The target is ANASTE_01665, a nucleoid-associated protein from Anaerofustis stercorihominis, and the binder is an antibody Fv.

Target sequence: MAKGRMNGMGGGNMQGMMKQMQKMQADMERMQKELEETNYEATSGGGAVKAVVSGEKLVQSIEVDPDMLKEEDAEIICDMIAAAVNEALNKASSDANSKMGSLTGGLGGLNIPGL

Starting design: VH: QVQLQQSDAELVKPGASVKISCKASGYTFTNFNMHWAKQKPEQGLEWIGYIVPSAGTTKYNEKFKGKATLTADKSSSTAYMQLNSLTSEDSAVYFCKRRYLQHWGQGTTLTVSS VL: DIQMTQSPASLSVSVGETVTITCRASENIDDELAWYQQKQGKSPQLLVYAADILDDGVPSRFSGSGSGTQYSLKINSLQSEDFGSYYCQHDYDLPLTFGGGTRLEIK

Structure prediction before any mutation:
């Protein structure tokens, strides 16, 4: 009687499920690394300010039109900088959510550290 | 099923430019970065760079900066690589690929001949 | 840039033999290494990633191993469909680089 070995298929399901989990974890780690290497940029003030951020949410550069620096109050320049940086960060977050959602089959609300 | 369909082989003269296409199907184009690679028979495989289709942002291998320009058209789910100022050293098979699920295009052969 | 040194450049072997292909990275790549198989006229196909994880559908006669800077692909009991070219690639840092390849031919 092979009935006592029916749980061997259950063991195969567990082994297959663990392999699939390991592969998903590796794929998520590789995706996160690629996101961290990616830069996102945005402008404000009609192009007077340009910000570049990474997928790690680190500001890589800020460029301000020199003429704007001469003509505008510091408060206005700082507001334009914040706007450009925040828009670039929004692009980074949106891209990360879309890519991680595609890997997890759209399991919304999955909170992945570092994203 | 995921497919990356590349444009046909090209025969071009030195000094010209060429634009190779890679049309994606079977997945949401903007959810994955598109990578490009060059292969010469005696010199193996080289990574060229990638494009982020959702943002238009690119990253290049330093060796290919100024040679290759990567673009993407979200509306047609197509990535492009333009190669400029062609020389015989640019004769190769070029592949597009998705990084995570290891899907490669079928390759586009470029021959640069006088 | 991380350089990948792959050896041997070619092998002539018989069906049923066991082969080992090696790949040395110029610096630690923390197990972020893939192995590809390429048949003539075809695109490369993934065999192993993360140094030792077989991709789905890859026969169990293939195995990857190694750590740090030294990695290997082993093919037990070689089959006629296993002949072709093999490449390693690190996935640790940009630029991504490939080993020089190993051509596996029928003796």
């Amino acid at each position: 009687m092979a009935k006592g070995r029916m749980n061997g298929m259950g063991g195969g399901n567990m082994q297959g499920m663990m392999k699939q989990m390991q592969k998903m974890q590796a794929d998520m780690e590789r995706m996160q690394k690629e996101l961290e290497e990616t830069n996102y940029e945005a402008t404000s003030g009609g192009g007077a300010v340009k910000a570049v951020v990474s997928g790690e949410k680190l500001v890589q550069s800020i460029e301000v039109d020199p003429d704007m620096l001469k003509e505008e109050d510091a408060e206005i320049i700082c507001d334009m900088i914040a706007a450009a940086v925040n828009e670039a960060l929004n692009k980074a977050s949106s891209d990360a959510n879309s890519k991680m959602g595609s890997l997890t089959g759209g399991l919304g609300g999955l909170n992945i550290p570092g994203l | 099923q995921v497919q990356l369909q590349q444009s046909d082989a090209e025969l071009v003269k030195p000094g010209a430019s060429v634009k190779i296409s890679c049309k994606a199907s079977g997945y949401t184009f903007t959810n994955f970065n598109m990578h490009w690679a060059k292969q010469k028979p005696e010199q193996g495989l080289e990574w060229i760079g990638y494009i982020v289709p959702s943002a238009g942002t690119t990253k290049y291998n330093e060796k290919f900066k100024g040679k290759a320009t990567l673009t993407a058209d979200k509306s047609s789910s197509t990535a492009y690589m333009q190669l400029n100022s062609l020389t015989s050293e640019d004769s190769a098979v070029y592949f597009c690929k998705r990084r995570y699920l290891q899907h490669w295009g079928q390759g586009t052969t470029l021959t640069v001949s006088s | 840039d991380i350089q990948m040194t792959q050896s041997p450049a070619s092998l002539s072997v018989s069906v049923g033999e066991t082969v080992t292909i090696t790949c040395r990275a110029s610096e630690n790549i923390d197990d972020e290494l893939a192995w590809y198989q390429q048949k003539q006229g075809k695109s490369p196909q993934l065999l192993v990633y993360a140094a030792d994880i077989l991709d789905d559908g890859v026969p169990s006669r293939f195995s990857g191993s190694g750590s740090g800077t030294q990695y290997s692909l082993k093919i037990n009991s070689l089959q006629s469909e296993d002949f072709g070219s093999y490449y390693c690639q690190h996935d640790y840092d940009l630029p991504l680089t490939f080993g020089g390849g190993t051509r596996l031919e029928i003796k």

The site is mostly helical and rich in charge. One stretch presents K23, R30, K33, E34 and E37, then leads through T38 into a strand bearing N39 and Y40. Another contributes D95, S98, K99 and S102.

Every structure and every effect on binding here is computed, not measured. Numbering is sequential along each chain. Binder residues are marked VH or VL, and unmarked residues belong to the target. Each variant is compared with the template, the best design up to that point.

## Variant 1: VH 33 and 100

What do VH N33E in CDR-H1 and VH Y100E in CDR-H3 do together?

Prediction: The pair ranks lower. In the template, both residues hydrogen-bond to E34, while VH N33 also reaches K99 and VH Y100 lies against R30 and M31. The variant cannot be placed reliably. Acids crowding E34 and the loss of the ring are plausible causes, but the swaps cannot be separated.

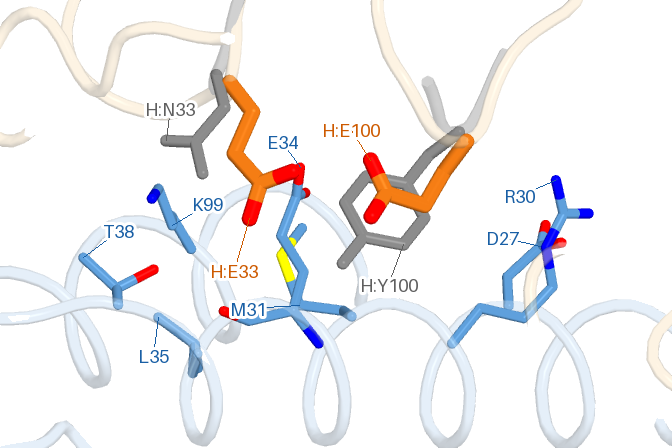
VH N33E and Y100E overlaid on the template's pose near R30, M31, E34 and K99, with old side chains gray, new ones orange and target residues blue. Only one of the repeated predictions is pictured each time, with dashes for its possible hydrogen bonds; the text counts only contacts that most of the models share.

## Variant 2: VH 50

How does VH Y50F in CDR-H2 fare?

Prediction: The ranking is about the same, and the template stays. Tyrosine hydrogen-bonds to T38, whereas phenylalanine lacks the hydroxyl and makes no consistent target contact. That bond seems to contribute little.

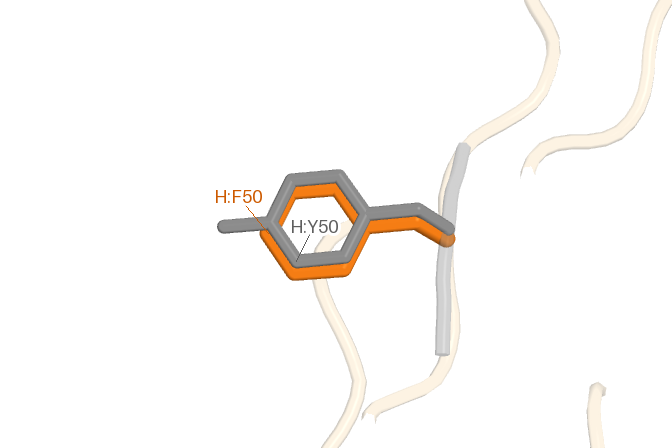
VH Y50F, with the template overlaid on the new pose and no target residue close enough to draw.

## Variant 3: VL 49 and 91

What happens with VL Y49W in the framework and VL D91I in CDR-L3?

Prediction: The calculation disfavors them. VL Y49 rests against K23 and R30, and VL D91 forms a salt bridge with R30. The variant has no dependable pose. Isoleucine cannot pair with arginine's charge and tryptophan needs more room, so either could be responsible.

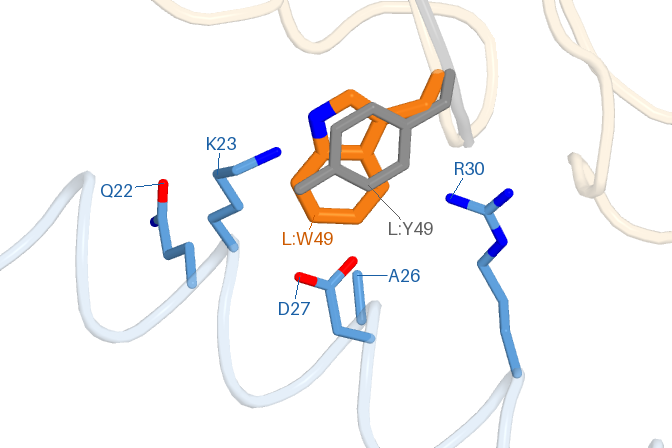
VL Y49W overlaid on the template's pose near K23, A26, D27 and R30.

## Variant 4: VH 57 and VL 92

What follows from VH T57L in CDR-H2 with VL Y92E in CDR-L3?

Prediction: Binding is essentially unchanged, and neither swap is kept. Threonine hydrogen-bonds to the N39 backbone, while leucine only grazes Q60. VL 92 loses its backbone hydrogen bond to K33, and contacts with E34, T38 and Y40 disappear elsewhere. The contacts do not explain why these losses are tolerated.

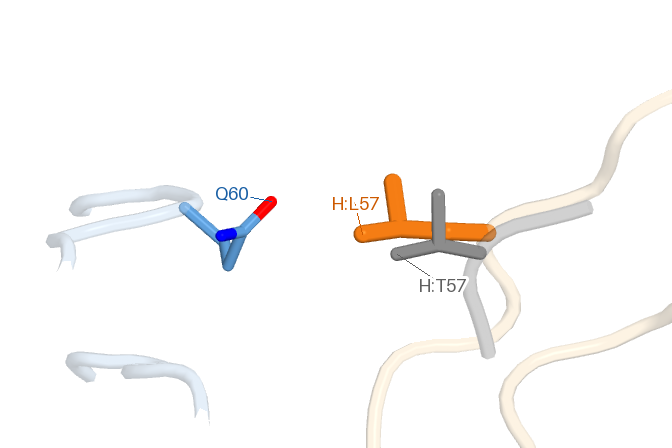
VH T57L near Q60, with the template overlaid on the new pose.

## Variant 5: VH 33 and 50

How do two arginines, VH N33R and VH Y50R, compare with the template?

Prediction: Predicted binding is weaker. The old residues hydrogen-bond to E34, K99 and T38, and the new ones yield no trustworthy pose. Although arginine complements glutamate in charge, these long side chains may not fit, or may be repelled by K99.

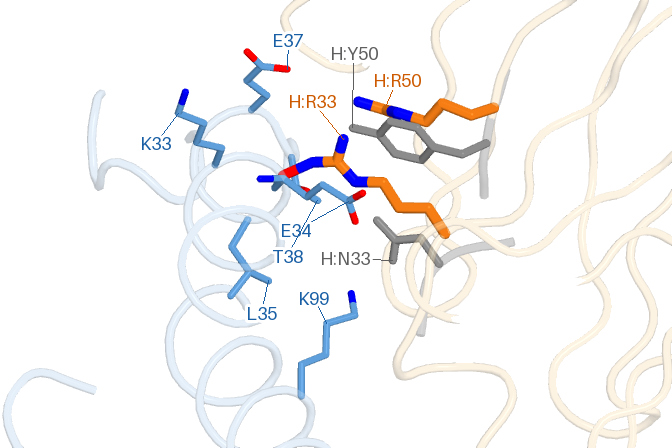
VH N33R and Y50R near K33, E34, E37, T38 and K99.

## Variant 6: VH 102

What is the effect of VH Q102E in CDR-H3?

Prediction: This swap ranks higher and joins the template. Glutamine and glutamate both only brush R30. Since their shapes are so similar, the gain may come from attraction between the new negative charge and the arginine, which needs no close contact.

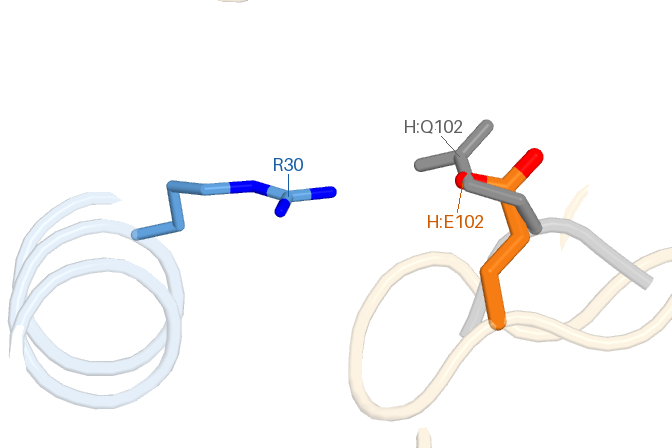
VH Q102E beside R30.

## Variant 7: VH 31

Where does VH N31M in CDR-H1 rank?

Prediction: It is about level with the template and is not kept. Asparagine touches S98 and hydrogen-bonds to S102. Methionine only leans on S102, and VH Y100 loses its packing against E34. A polar side chain appears optional at VH 31.

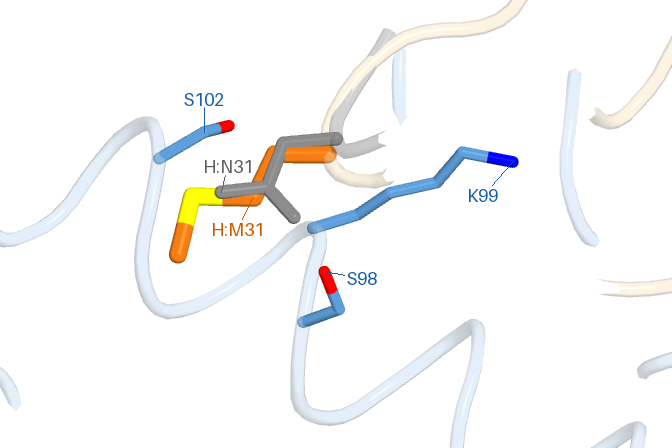
VH N31M near S98, K99 and S102.

## Variant 8: VH 52

What does VH V52K in CDR-H2 do?

Prediction: The variant is predicted to bind far more weakly. Valine makes glancing contact with T38, D95 and K99, and with lysine the model finds no reliable arrangement. A long, positive side chain may be hard to fit beside K99, even with D95 nearby.

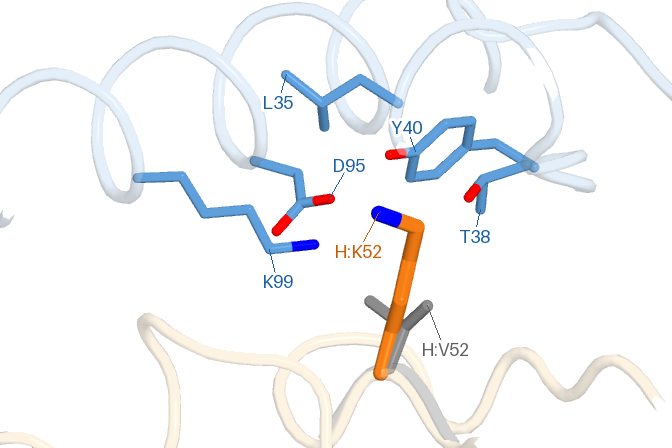
VH V52K overlaid on the template's pose near T38, Y40, D95 and K99.

## Variant 9: VH 55 and VL 92

How does VH A55S in CDR-H2 fare with VL Y92L?

Prediction: There is no clear change, so the template stands. Alanine sits against Y40, while serine only skims Y40 and K91. VH Y100 also loses its packing against R30. Leucine at VL 92 keeps the hydrogen bond to K33, which uses the binder's backbone and needs no aromatic ring.

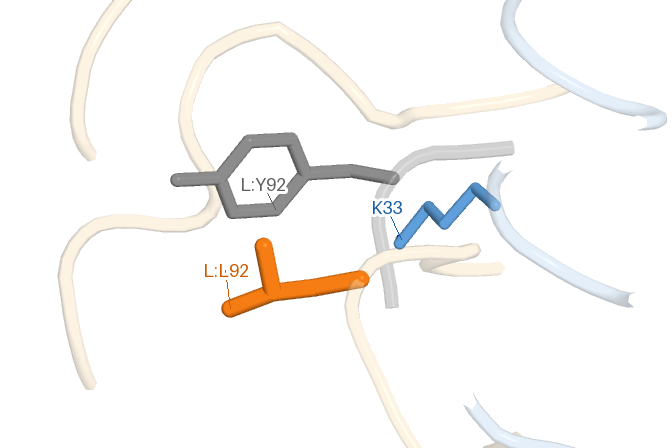
VL Y92L beside K33.

## Variant 10: VH 33 and VL 93

What comes of VH N33Q with VL D93A in CDR-L3?

Prediction: The combination is expected to hurt. The longer glutamine stays against E34 and hydrogen-bonds to E37, but gives up K99. Alanine removes a like charge near E37 and hardly reaches K33. Elsewhere, VH H35 loses its hydrogen bond to E34 and VL D55 its salt bridge with K23. Those losses may outweigh any relief from repulsion.

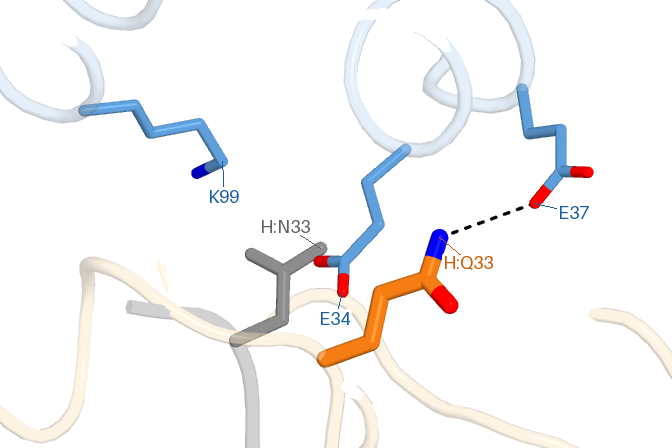
VH N33Q near E34, E37 and K99.

## Variant 11: VH 57

What happens with VH T57S?

Prediction: The calculation favors serine, which enters the template. It keeps the hydroxyl and the hydrogen bond to the N39 backbone, while shedding a methyl group and the contact with Y40. The smaller residue may sit more easily against the strand, though the contacts alone do not explain the gain.

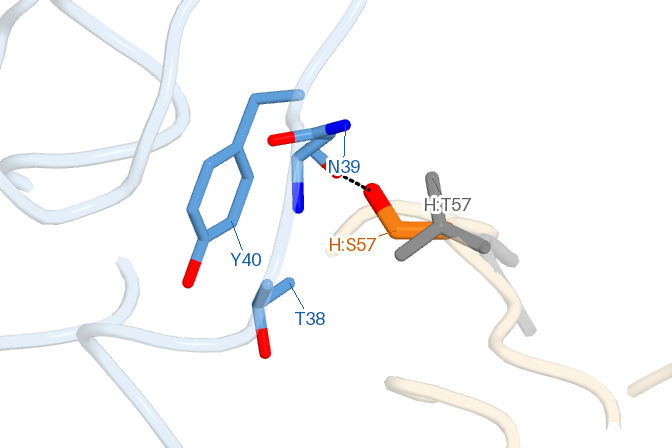
VH T57S near T38, N39 and Y40.

## Variant 12: VH 55

How does VH A55W compare?

Prediction: It ranks about the same and is set aside. Tryptophan retains alanine's contact with Y40 and extends to K91, and VH E102 gains a salt bridge with R30. However, VH S54 loses its bond to D95, VH R99 its salt bridge with E34, and VH L101 its contact with L103. Gains and losses seem to cancel.

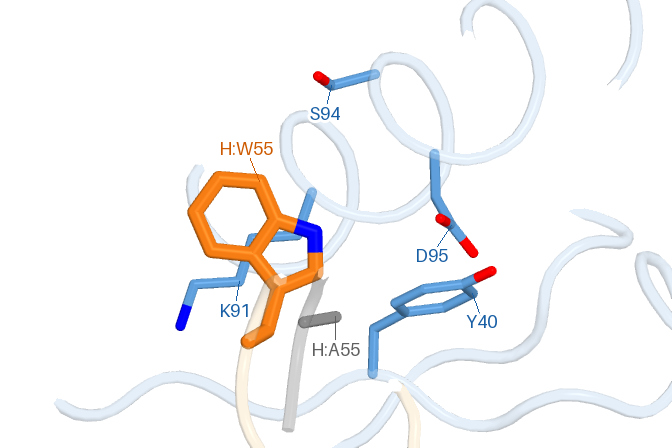
VH A55W near Y40, K91, S94 and D95.

## Variant 13: VL 56 and 91

What do VL D56T in CDR-L2 and VL D91Y do together?

Prediction: Predicted binding is much weaker. In the template, VL D56 forms a salt bridge with K23 and VL D91 with R30. With both made neutral, no convincing pose emerges. This suggests that the basic patch needs acidic partners, though tyrosine's bulk could also matter.

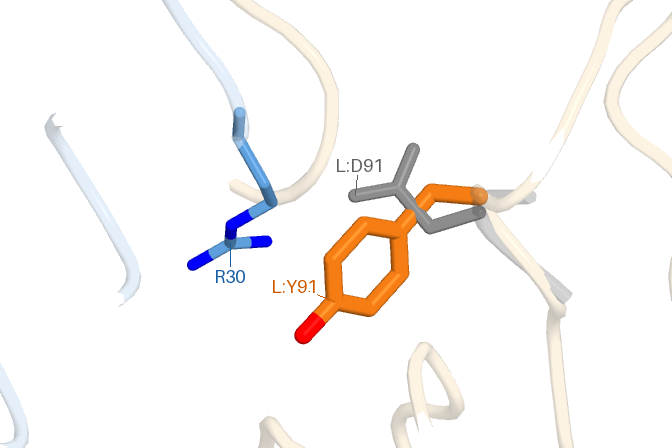
VL D91Y overlaid on the template's pose beside R30.

## Variant 14: VL 49 and 94

What is the outcome of VL Y49L with VL L94P in CDR-L3?

Prediction: The pair is expected to help, and both swaps are carried forward. Leucine keeps tyrosine's contacts with K23 and A26 but not R30, and proline still rests against E37. VH Y100 gains a hydrogen bond to E34 and VL I53 meets K23, while VH R99 loses its salt bridge with E37 and approaches the like-charged R30. A better fit or a stiffer loop could be the reason, but neither swap is tested alone.

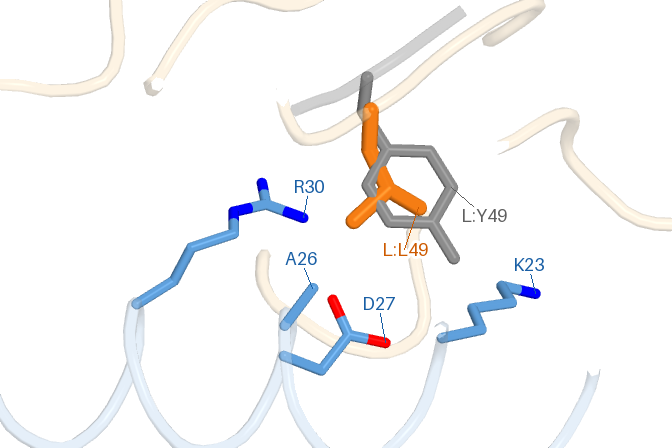
VL Y49L near K23, A26, D27 and R30.

## Variant 15: VH 52 and VL 93

Where do VH V52I and VL D93S leave the design?

Prediction: It ranks lower. Isoleucine makes firmer contact with T38 than valine does. In this template, however, VL D93 forms a salt bridge with K33 despite lying near E37, and serine holds no lasting contact. VL P94 also leaves E37, while VH N31 and VH Y100 pick up K99 and L103. Both variants that remove VL D93 rank lower, hinting that the acid is useful, though each carries another swap.

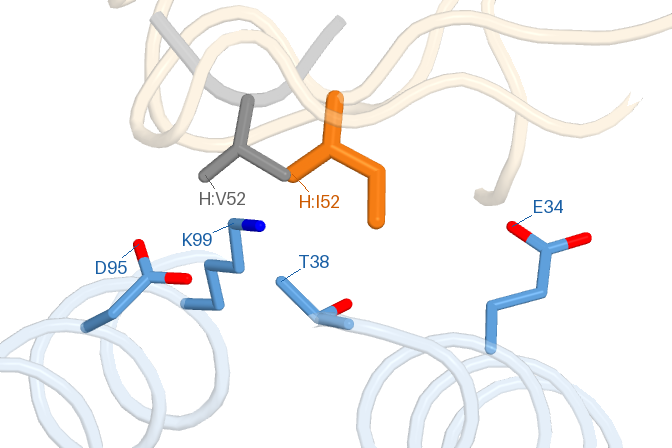
VH V52I near E34, T38, D95 and K99.

## Variant 16: VH 55 and VL 91

How does VH A55S fare alongside VL D91E?

Prediction: This variant is predicted to bind more tightly and becomes the template. Serine keeps the Y40 contact and adds a hydrogen bond to the N39 backbone. Glutamate preserves the R30 salt bridge with a longer reach. VH N31 gains contacts with S98 and K99, and VH S57 with T38, while VL P94 leaves E37. VH A55S made no clear difference with another partner on an earlier template, so credit stays with the pair.

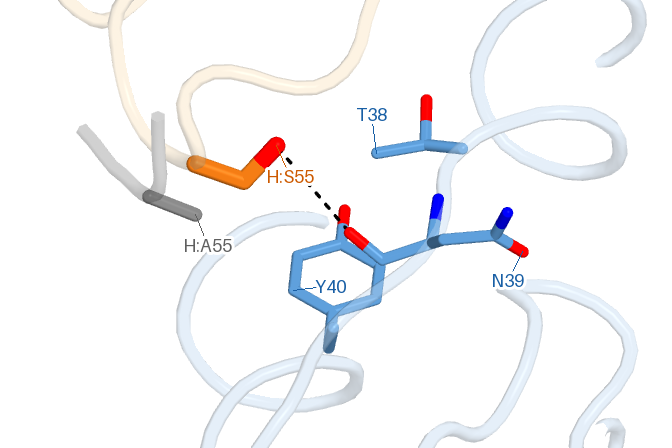
VH A55S near T38, N39 and Y40.

## Variant 17: VL 49 and 91

What happens with VL L49D and VL E91R?

Prediction: The calculation strongly disfavors them. Aspartate trades leucine's packing against K23, A26 and R30 for a salt bridge with K23, but lands near the like-charged D27. Arginine loses the R30 salt bridge and makes only faint contact there. Despite some new contacts elsewhere, VH H35 and VH Y50 let go of E34, and VH S55 of N39. Charge repulsion at either swapped position could be the cause.

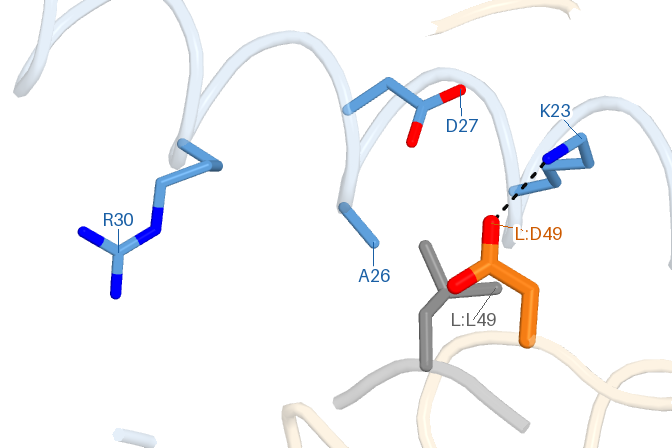
VL L49D near K23, A26, D27 and R30.

## The final design

The best design is variant 16, which carries VH A55S, T57S and Q102E, and VL Y49L, D91E and L94P. It ranks far higher than the start, and its interface is predicted with confidence.

Final design: VH: QVQLQQSDAELVKPGASVKISCKASGYTFTNFNMHWAKQKPEQGLEWIGYIVPSSGSTKYNEKFKGKATLTADKSSSTAYMQLNSLTSEDSAVYFCKRRYLEHWGQGTTLTVSS VL: DIQMTQSPASLSVSVGETVTITCRASENIDDELAWYQQKQGKSPQLLVLAADILDDGVPSRFSGSGSGTQYSLKINSLQSEDFGSYYCQHEYDPPLTFGGGTRLEIK

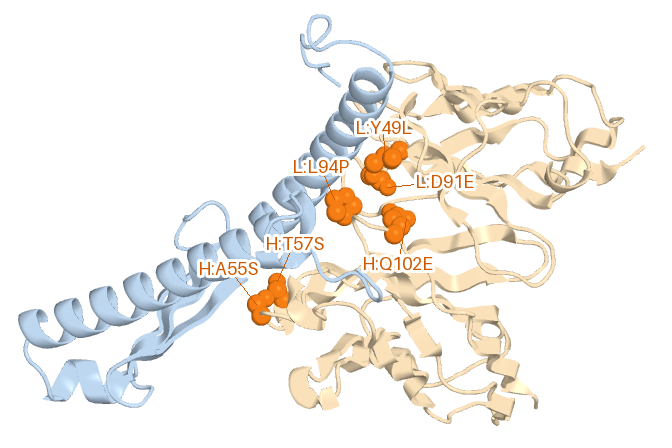
The final complex, with the target pale blue, the binder pale orange and the side chains that differ from the start as orange spheres.

## What this target wants

The predictions favor acids facing the target's basic residues. VL E91 and VH E102 pair with R30, VL D55 with K23, and VL E32 with K33. Every variant lacking an acid at VL 91 ranks lower, although each also has a second swap. At VL 49, the favored design uses a medium-sized nonpolar side chain against K23, A26 and R30.

E34 is the modelled hub, held by VH N33, H35, R99 and Y100, with the tyrosine also covering R30 and M31. Along the strand, the favored design has small hydroxyl side chains at VH 55 and 57, bonding to the N39 backbone. VH 31 and VL 92 appear more forgiving.

The calculations argue against lysine at VH 52, and more tentatively against replacing VH N33, removing the acids at VL 56 and 93, or setting like charges beside D27, R30 or E34. Overall, they favor modest changes in size and charge that leave the network around E34 intact.